# Nanobody substitutions against a methylated-DNA–[protein]-cysteine S-methyltransferase

The target is a methylated-DNA–[protein]-cysteine S-methyltransferase from an unclassified Candidatus Micrarchaeota.

Target sequence, possibly a single domain of the protein: MAGEFEENVFSACAQIERGRVSTYMDIAKAIGRPGAARAVGNVLNKNRKKSVPCHRVVRSEGRVGGFAKGGRERQRMLGKEGIETRKGRIVDFGGRFRRLRCIFK

Starting nanobody, numbered sequentially along the chain: QVQLQESGGGSVQAGGSLTLSCAASGYISSNNLMGWFRQAPGKENEGVAAILRKNPLGTYADSVKGRFTISRDNAKDTVYLRMNSLKPEDTAIYYCASLPLYVDDPDDYRYWGQGTQVTVSS

Predicted complex (target, then binder):
Amino acid sequence: MAGEFEENVFSACAQIERGRVSTYMDIAKAIGRPGAARAVGNVLNKNRKKSVPCHRVVRSEGRVGGFAKGGRERQRMLGKEGIETRKGRIVDFGGRFRRLRCIFK
Amino acid sequence: QVQLQESGGGSVQAGGSLTLSCAASGYISSNNLMGWFRQAPGKENEGVAAILRKNPLGTYADSVKGRFTISRDNAKDTVYLRMNSLKPEDTAIYYCASLPLYVDDPDDYRYWGQGTQVTVSS
């Protein structure tokens, strides 16, 4: 059974629309755990559900990684949504990024 | 004109359960979240739980972990907060609200209900 932290991470990630992205840090902030970006990454790396679009969650400043560590596959999935990447970074990251609202303190 | 009306508040003994309802009238954007907030005497308003129209999963404050469940019935435009294992510290006025999901939403429409009192005695 997933813990409440994991459930909150999946719920916040599932809110990211096709053609948009968020960051691990923004997900952590949205669920009221601003220091938990690394833990968010760990939860999303375990994701098996297609309803949770973990490929839309990227590192700071739109970094998706190079061709190592699954970066090529992430860049391909983003490309299917019209999100261009170049040298491991999202082109027009500011236009793709949407900040999720946090209702927690 | 959007109106949110809460119901289901009341008094219960510690360990008891209550279910709050929030009926919405009028149009609320599919990009708005629906949420429950509460304010206890002498304390600041705090978010309790939130749910999005398209996503059946809710998010929860740590203080209500495993005890509260948010859900919705889209056919009735109603959001529920089922509260189990209630504690005296859950005593508060509970407010239903609708807020834009995205911080940068240019259509920044926010709606609040009038509040419903929940009192949990030891």

Every structure and outcome described here is a computed prediction, and none has been measured.

## 1. Aspartate 104 to tyrosine

The first design changes aspartate 104 to tyrosine in the binder's CDR3, and the modelled interface deteriorates sharply. In the starting design, Asp104 forms a salt bridge with Arg98 in a target loop. With tyrosine, the nanobody can no longer be placed on the target with confidence. A bulky, neutral ring cannot supply that charge pairing, which may explain the decline. The starting design remains the running best.

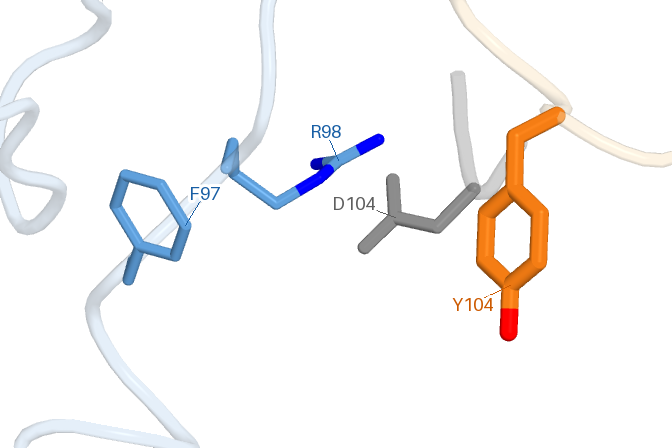
Aspartate 104 to tyrosine, laid onto the earlier pose near target Phe97 and Arg98, with the old side chain in gray, the new one in orange and target residues in blue. In every panel, a dashed line is a polar contact in that particular model; the text goes by what most predictions agree on, which may be fewer bonds.

## 2. Leucine 33 to threonine

With leucine 33 changed to threonine in CDR1, the modelled interface deteriorates. The binder's Leu33 only grazes target Arg101 and Ile103, yet the variant has no reliable placement. Such light contacts hardly explain the result, although leucine may help support the neighbouring binder loops in a way that a smaller, polar residue cannot. Leucine stays.

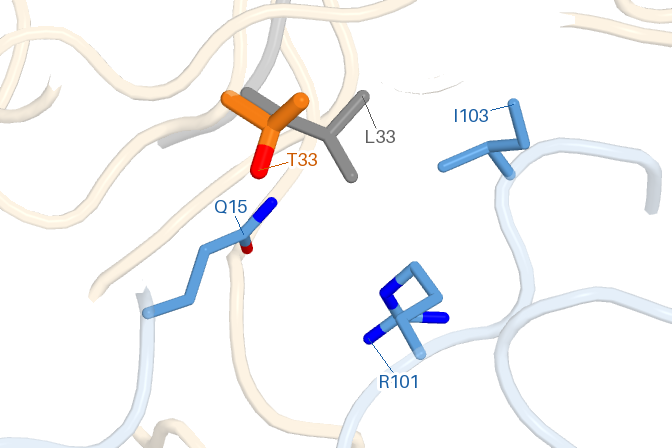
Leucine 33 to threonine, beside target Gln15, Arg101 and Ile103.

## 3. Alanine 50 to valine

Substituting alanine 50 to valine in CDR2 makes the modelled interface deteriorate. Both side chains rest against target Ile103, but the surrounding contacts change. The binder's Gly47 loses its backbone hydrogen bond with Ile103, and its Asp62 comes close to the similarly charged target Glu4. Binder Thr59 does gain a hydrogen bond to target Ser11, apparently without making up the difference. Valine's extra methyl groups probably nudge Ile103 away from its backbone partner, and the substitution is dropped.

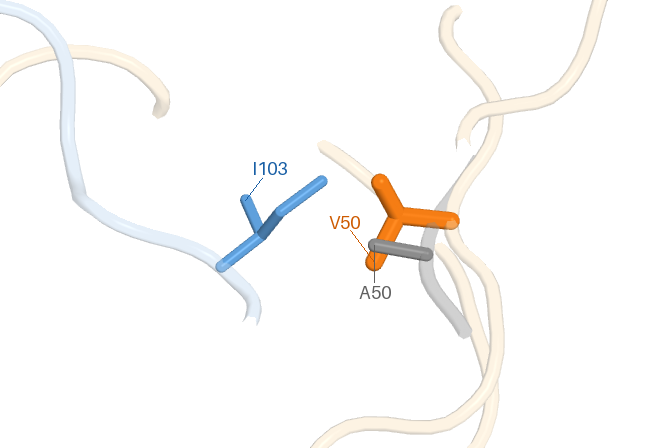
Alanine 50 to valine, next to target Ile103.

## 4. Arginine 53 to leucine and valine 103 to glutamate

This design combines arginine 53 to leucine in CDR2 with valine 103 to glutamate in CDR3, and the modelled interface deteriorates severely. In the running best, binder Arg53 has no persistent contact with the target. Binder Val103 shares a backbone hydrogen bond with target Arg99 and lies against Arg99 and Arg101. The variant's position on the target is uncertain, and this design alone cannot show which substitution is responsible. Neither is kept.

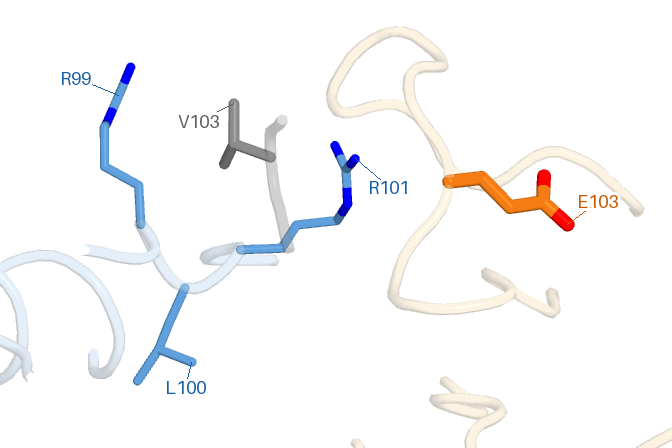
Valine 103 to glutamate, overlaid on the earlier pose with target Arg99, Leu100 and Arg101.

## 5. Leucine 33 to tryptophan

When leucine 33 is changed to tryptophan in CDR1, the modelled interface deteriorates. A large ring could in principle extend leucine's faint contact with target Arg101 and Ile103, but no dependable arrangement of the complex emerges. Since threonine also fares worse, the position may need a hydrophobic side chain of about leucine's size and shape. The running best is unchanged.

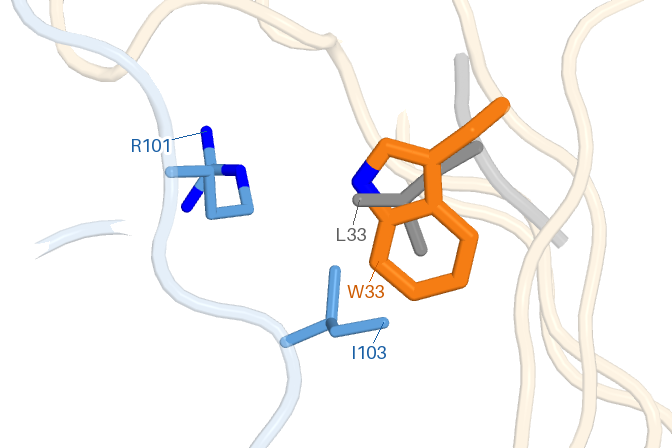
Leucine 33 to tryptophan, near target Arg101 and Ile103.

## 6. Leucine 57 to glutamate

Changing leucine 57 to glutamate in CDR2 causes a large deterioration of the modelled interface. Leu57 sits against Ser11 on a target helix and hydrogen-bonds to it through its own backbone. Glutamate could make the same backbone bond, so the variant's lack of a reliable placement points to the side chain. A carboxylate is costly to bury, and it may also be repelled by nearby target Glu7. Leucine is retained.

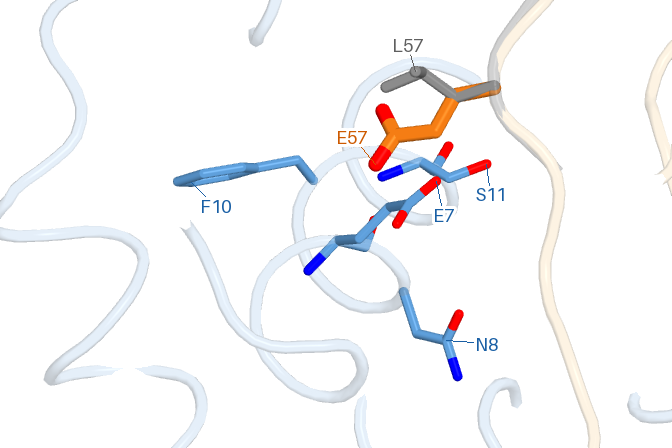
Leucine 57 to glutamate, laid onto the earlier pose beside target Glu7, Asn8, Phe10 and Ser11.

## 7. Leucine 101 to tyrosine

The next substitution is leucine 101 to tyrosine in CDR3, and the modelled interface deteriorates. Binder Leu101 nestles against target Gln15 and Leu100 while its backbone hydrogen-bonds with that of target Arg101. The tyrosine variant cannot be positioned with confidence. Its long, rigid ring may not fit between the target's helix and loop while the backbones stay paired. The starting design is still the running best.

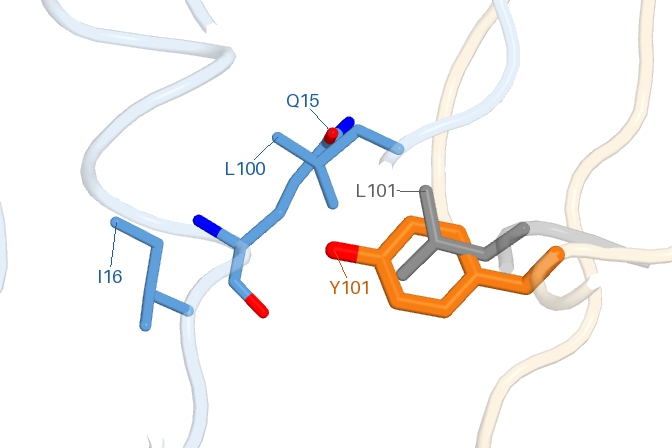
Leucine 101 to tyrosine, overlaid on the earlier pose with target Gln15, Ile16 and Leu100.

## 8. Arginine 110 to glutamate

On changing arginine 110 to glutamate in CDR3, the modelled interface deteriorates. Binder Arg110 lies close to target Arg101, so reversing its charge might be expected to turn repulsion into attraction. Instead, the prediction settles on no convincing complex. The contacts do not explain this, though Arg110 may help shape a CDR3 that already carries several aspartates. Arginine stays.

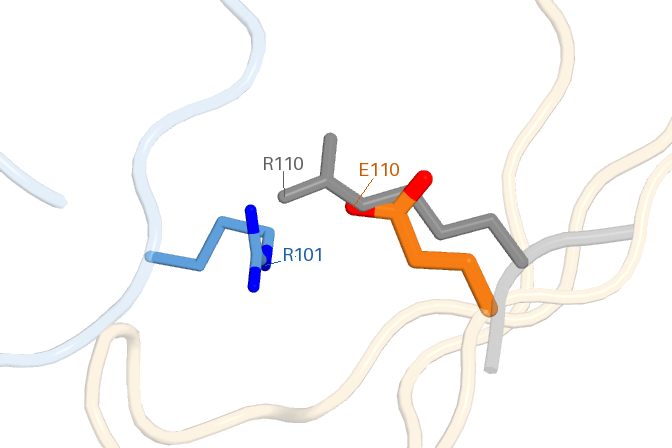
Arginine 110 to glutamate, near target Arg101.

## 9. Aspartate 104 to glutamate and arginine 110 to isoleucine

Two CDR3 substitutions come together here, aspartate 104 to glutamate and arginine 110 to isoleucine, and the modelled interface deteriorates greatly. The first lengthens the acidic partner of target Arg98, and the second removes the positive charge near target Arg101. Both look reasonable on charge alone, yet the variant has no trustworthy placement. Altered reach or loop shape could be the cause, but the two effects cannot be separated. Both substitutions are discarded.

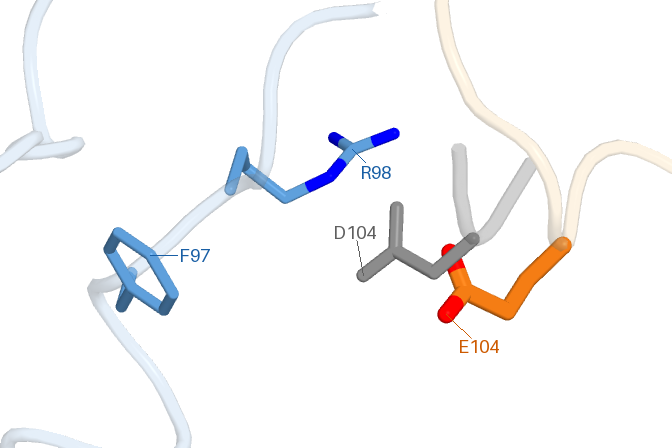
Aspartate 104 to glutamate, laid onto the earlier pose near target Phe97 and Arg98.

## 10. Valine 103 to tryptophan

With valine 103 changed to tryptophan in CDR3, the modelled interface deteriorates steeply. Valine fits against target Arg99 and Arg101 while its backbone pairs with Arg99. Tryptophan often stacks well on arginine, but here the complex becomes poorly defined. The indole may be too bulky to let the two backbones approach, and the running best keeps its valine.

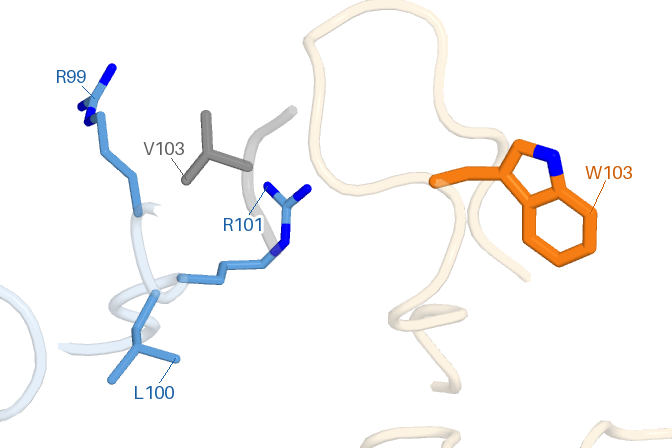
Valine 103 to tryptophan, overlaid on the earlier pose with target Arg99, Leu100 and Arg101.

## 11. Leucine 101 to valine

Substituting leucine 101 to valine in CDR3 improves the modelled interface. Valine preserves the contact with target Gln15 and the backbone hydrogen bond with target Arg101, but gives up leucine's packing against target Leu100. No new contact accounts for the gain. Together with the tyrosine result, it suggests a tight site that suits a compact residue, and valine's branching may also favor an extended backbone. This design becomes the running best.

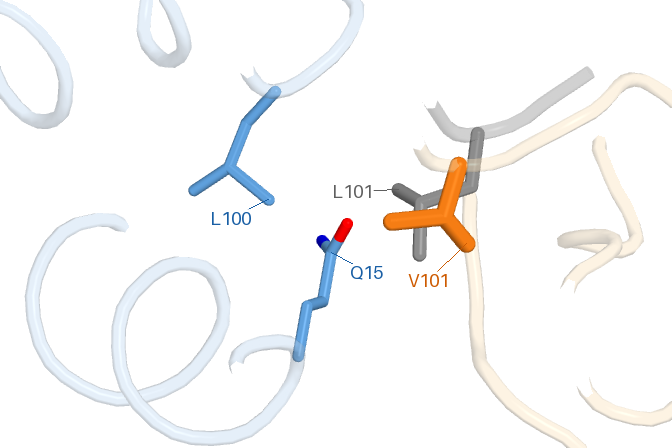
Leucine 101 to valine, beside target Gln15 and Leu100.

## 12. Valine 103 to glutamate

Made alone in the new running best, valine 103 to glutamate leaves the modelled interface essentially unchanged. Glutamate keeps the backbone bond and packing with target Arg99 and adds a salt bridge to it, but loses valine's contact with target Arg101. The gain and loss plausibly cancel, and the substitution is not carried forward. Its tolerance here casts suspicion on arginine 53 to leucine in design 4, although that design also differed at binder position 101.

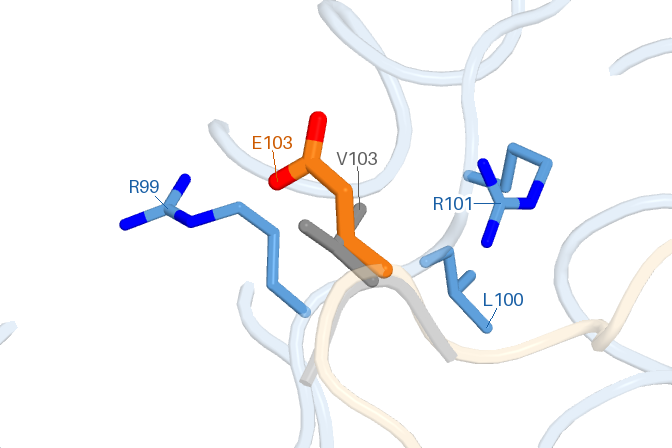
Valine 103 to glutamate, with target Arg99, Leu100 and Arg101.

## 13. Leucine 52 to tyrosine

Changing leucine 52 to tyrosine in CDR2 makes the modelled interface deteriorate drastically. Leu52 lies against Gln15 at the end of a target helix, whereas the tyrosine variant cannot be reliably located on the target. Binder Val101 also touches Gln15, so there may be too little room around this target residue for an aromatic ring. Leucine is kept.

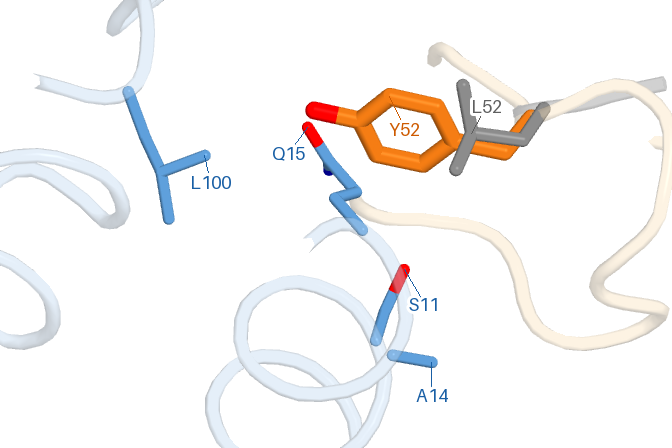
Leucine 52 to tyrosine, laid onto the earlier pose among target Ser11, Ala14, Gln15 and Leu100.

## 14. Asparagine 31 to arginine

When asparagine 31 is changed to arginine in CDR1, the modelled interface improves. Asparagine only just reaches Glu17 in a target loop, while the longer arginine lies against it. Greater reach and a complementary charge probably both help, although the contact in this model is packing rather than a salt bridge. The design, carrying Arg31 and Val101, becomes the running best.

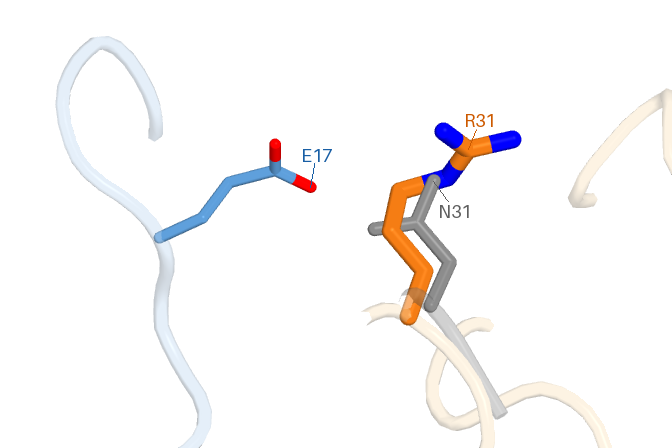
Asparagine 31 to arginine, next to target Glu17.

## 15. Asparagine 55 to phenylalanine and valine 103 to glutamate

This design pairs asparagine 55 to phenylalanine in CDR2 with valine 103 to glutamate in CDR3, and the modelled interface improves. In the running best, Asn55 rests against target Ala14. Phenylalanine spreads over Phe10, Ser11 and Ala14 on the target helix and reaches Ser51 and Val52 in a neighbouring target loop, a largely nonpolar patch well suited to an aromatic ring. Binder Glu103 again keeps the backbone bond with target Arg99 and trades contact with Arg101 for a salt bridge to Arg99.

Elsewhere, binder Arg31 now forms a salt bridge with target Glu17, and binder Leu33 and Leu52 gain contact with target Gln15 and Ala14, respectively. Binder Leu57 loses its packing against target Ser11. Because the glutamate made little difference in design 12, phenylalanine is the likelier source of the gain, but it is never tested alone. Both substitutions enter the running best.

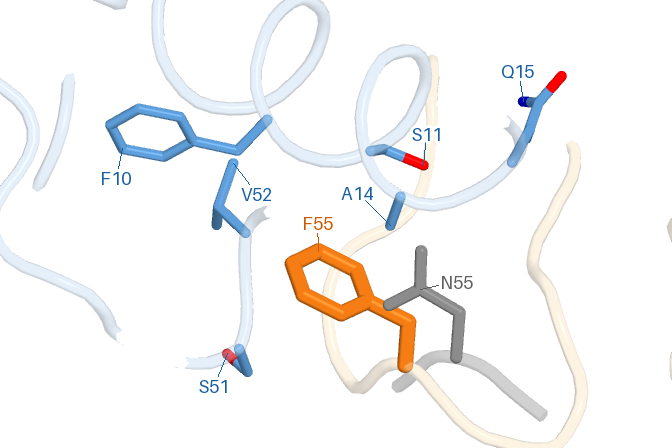
Asparagine 55 to phenylalanine, with target Phe10, Ser11, Ala14, Gln15, Ser51 and Val52.

## 16. Threonine 59 to glutamate and valine 101 to methionine

With threonine 59 changed to glutamate in CDR2 and valine 101 to methionine in CDR3, the modelled interface deteriorates heavily. Binder Thr59 is tucked against target Asn8, Ser11 and Phe104, while binder Val101 touches target Gln15 and pairs its backbone with target Arg101. The variant yields no dependable complex. Burying a charge at position 59 or lengthening the side chain at 101 could each be responsible, and neither substitution is adopted.

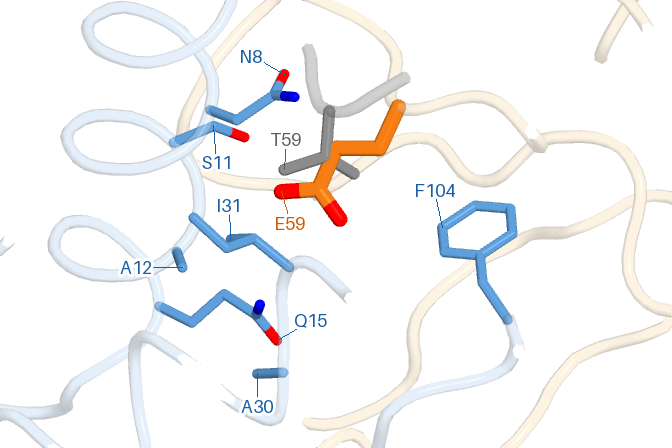
Threonine 59 to glutamate, overlaid on the earlier pose near target Asn8, Ser11, Ala12, Gln15 and Phe104.

## What the predictions favor at this target

Design 15 is the best overall, with a confidently modelled interface that is greatly improved over the start. It carries asparagine 31 to arginine, asparagine 55 to phenylalanine, leucine 101 to valine and valine 103 to glutamate.

Final sequence: QVQLQESGGGSVQAGGSLTLSCAASGYISSRNLMGWFRQAPGKENEGVAAILRKFPLGTYADSVKGRFTISRDNAKDTVYLRMNSLKPEDTAIYYCASLPVYEDDPDDYRYWGQGTQVTVSS

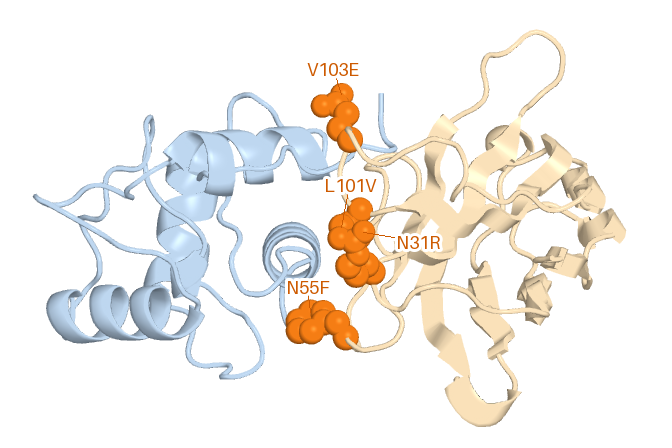
The final complex, with the target in pale blue, the binder in pale orange and side chains that differ from the start as orange spheres.

Along the target's C-terminal loop, the predictions favor close backbone pairing: binder positions 103, 101 and 47 hydrogen-bond with target Arg99, Arg101 and Ile103, respectively. The binder side chains here do best when they leave room for that approach, with valine at 101, valine or glutamate at 103, and alanine at 50. Binder Phe37 and Ala61 add nonpolar contact with target Ile103 and Phe104.

Along the target's N-terminal helix, the models favor uncharged packing from binder Leu52, Leu57 and Thr59, with leucine at 33 also meeting target Gln15. An aromatic ring appears welcome at binder position 55, over the patch around target Phe10 and Val52. Just past the helix, target Glu17 suits a long, positive side chain at binder position 31 and also hydrogen-bonds with binder Tyr102.

The predictions disfavor larger aromatic residues at binder positions 33, 52, 101, 103 and 104, threonine at 33, and glutamate at 57 or 110. Asp104 and Arg110 are best left in place, even though the former's salt bridge is not among the final contacts and the latter still sits near a like charge. Charge matching alone is therefore an unreliable guide, and the models favor additions that preserve the existing backbone pairing and close packing.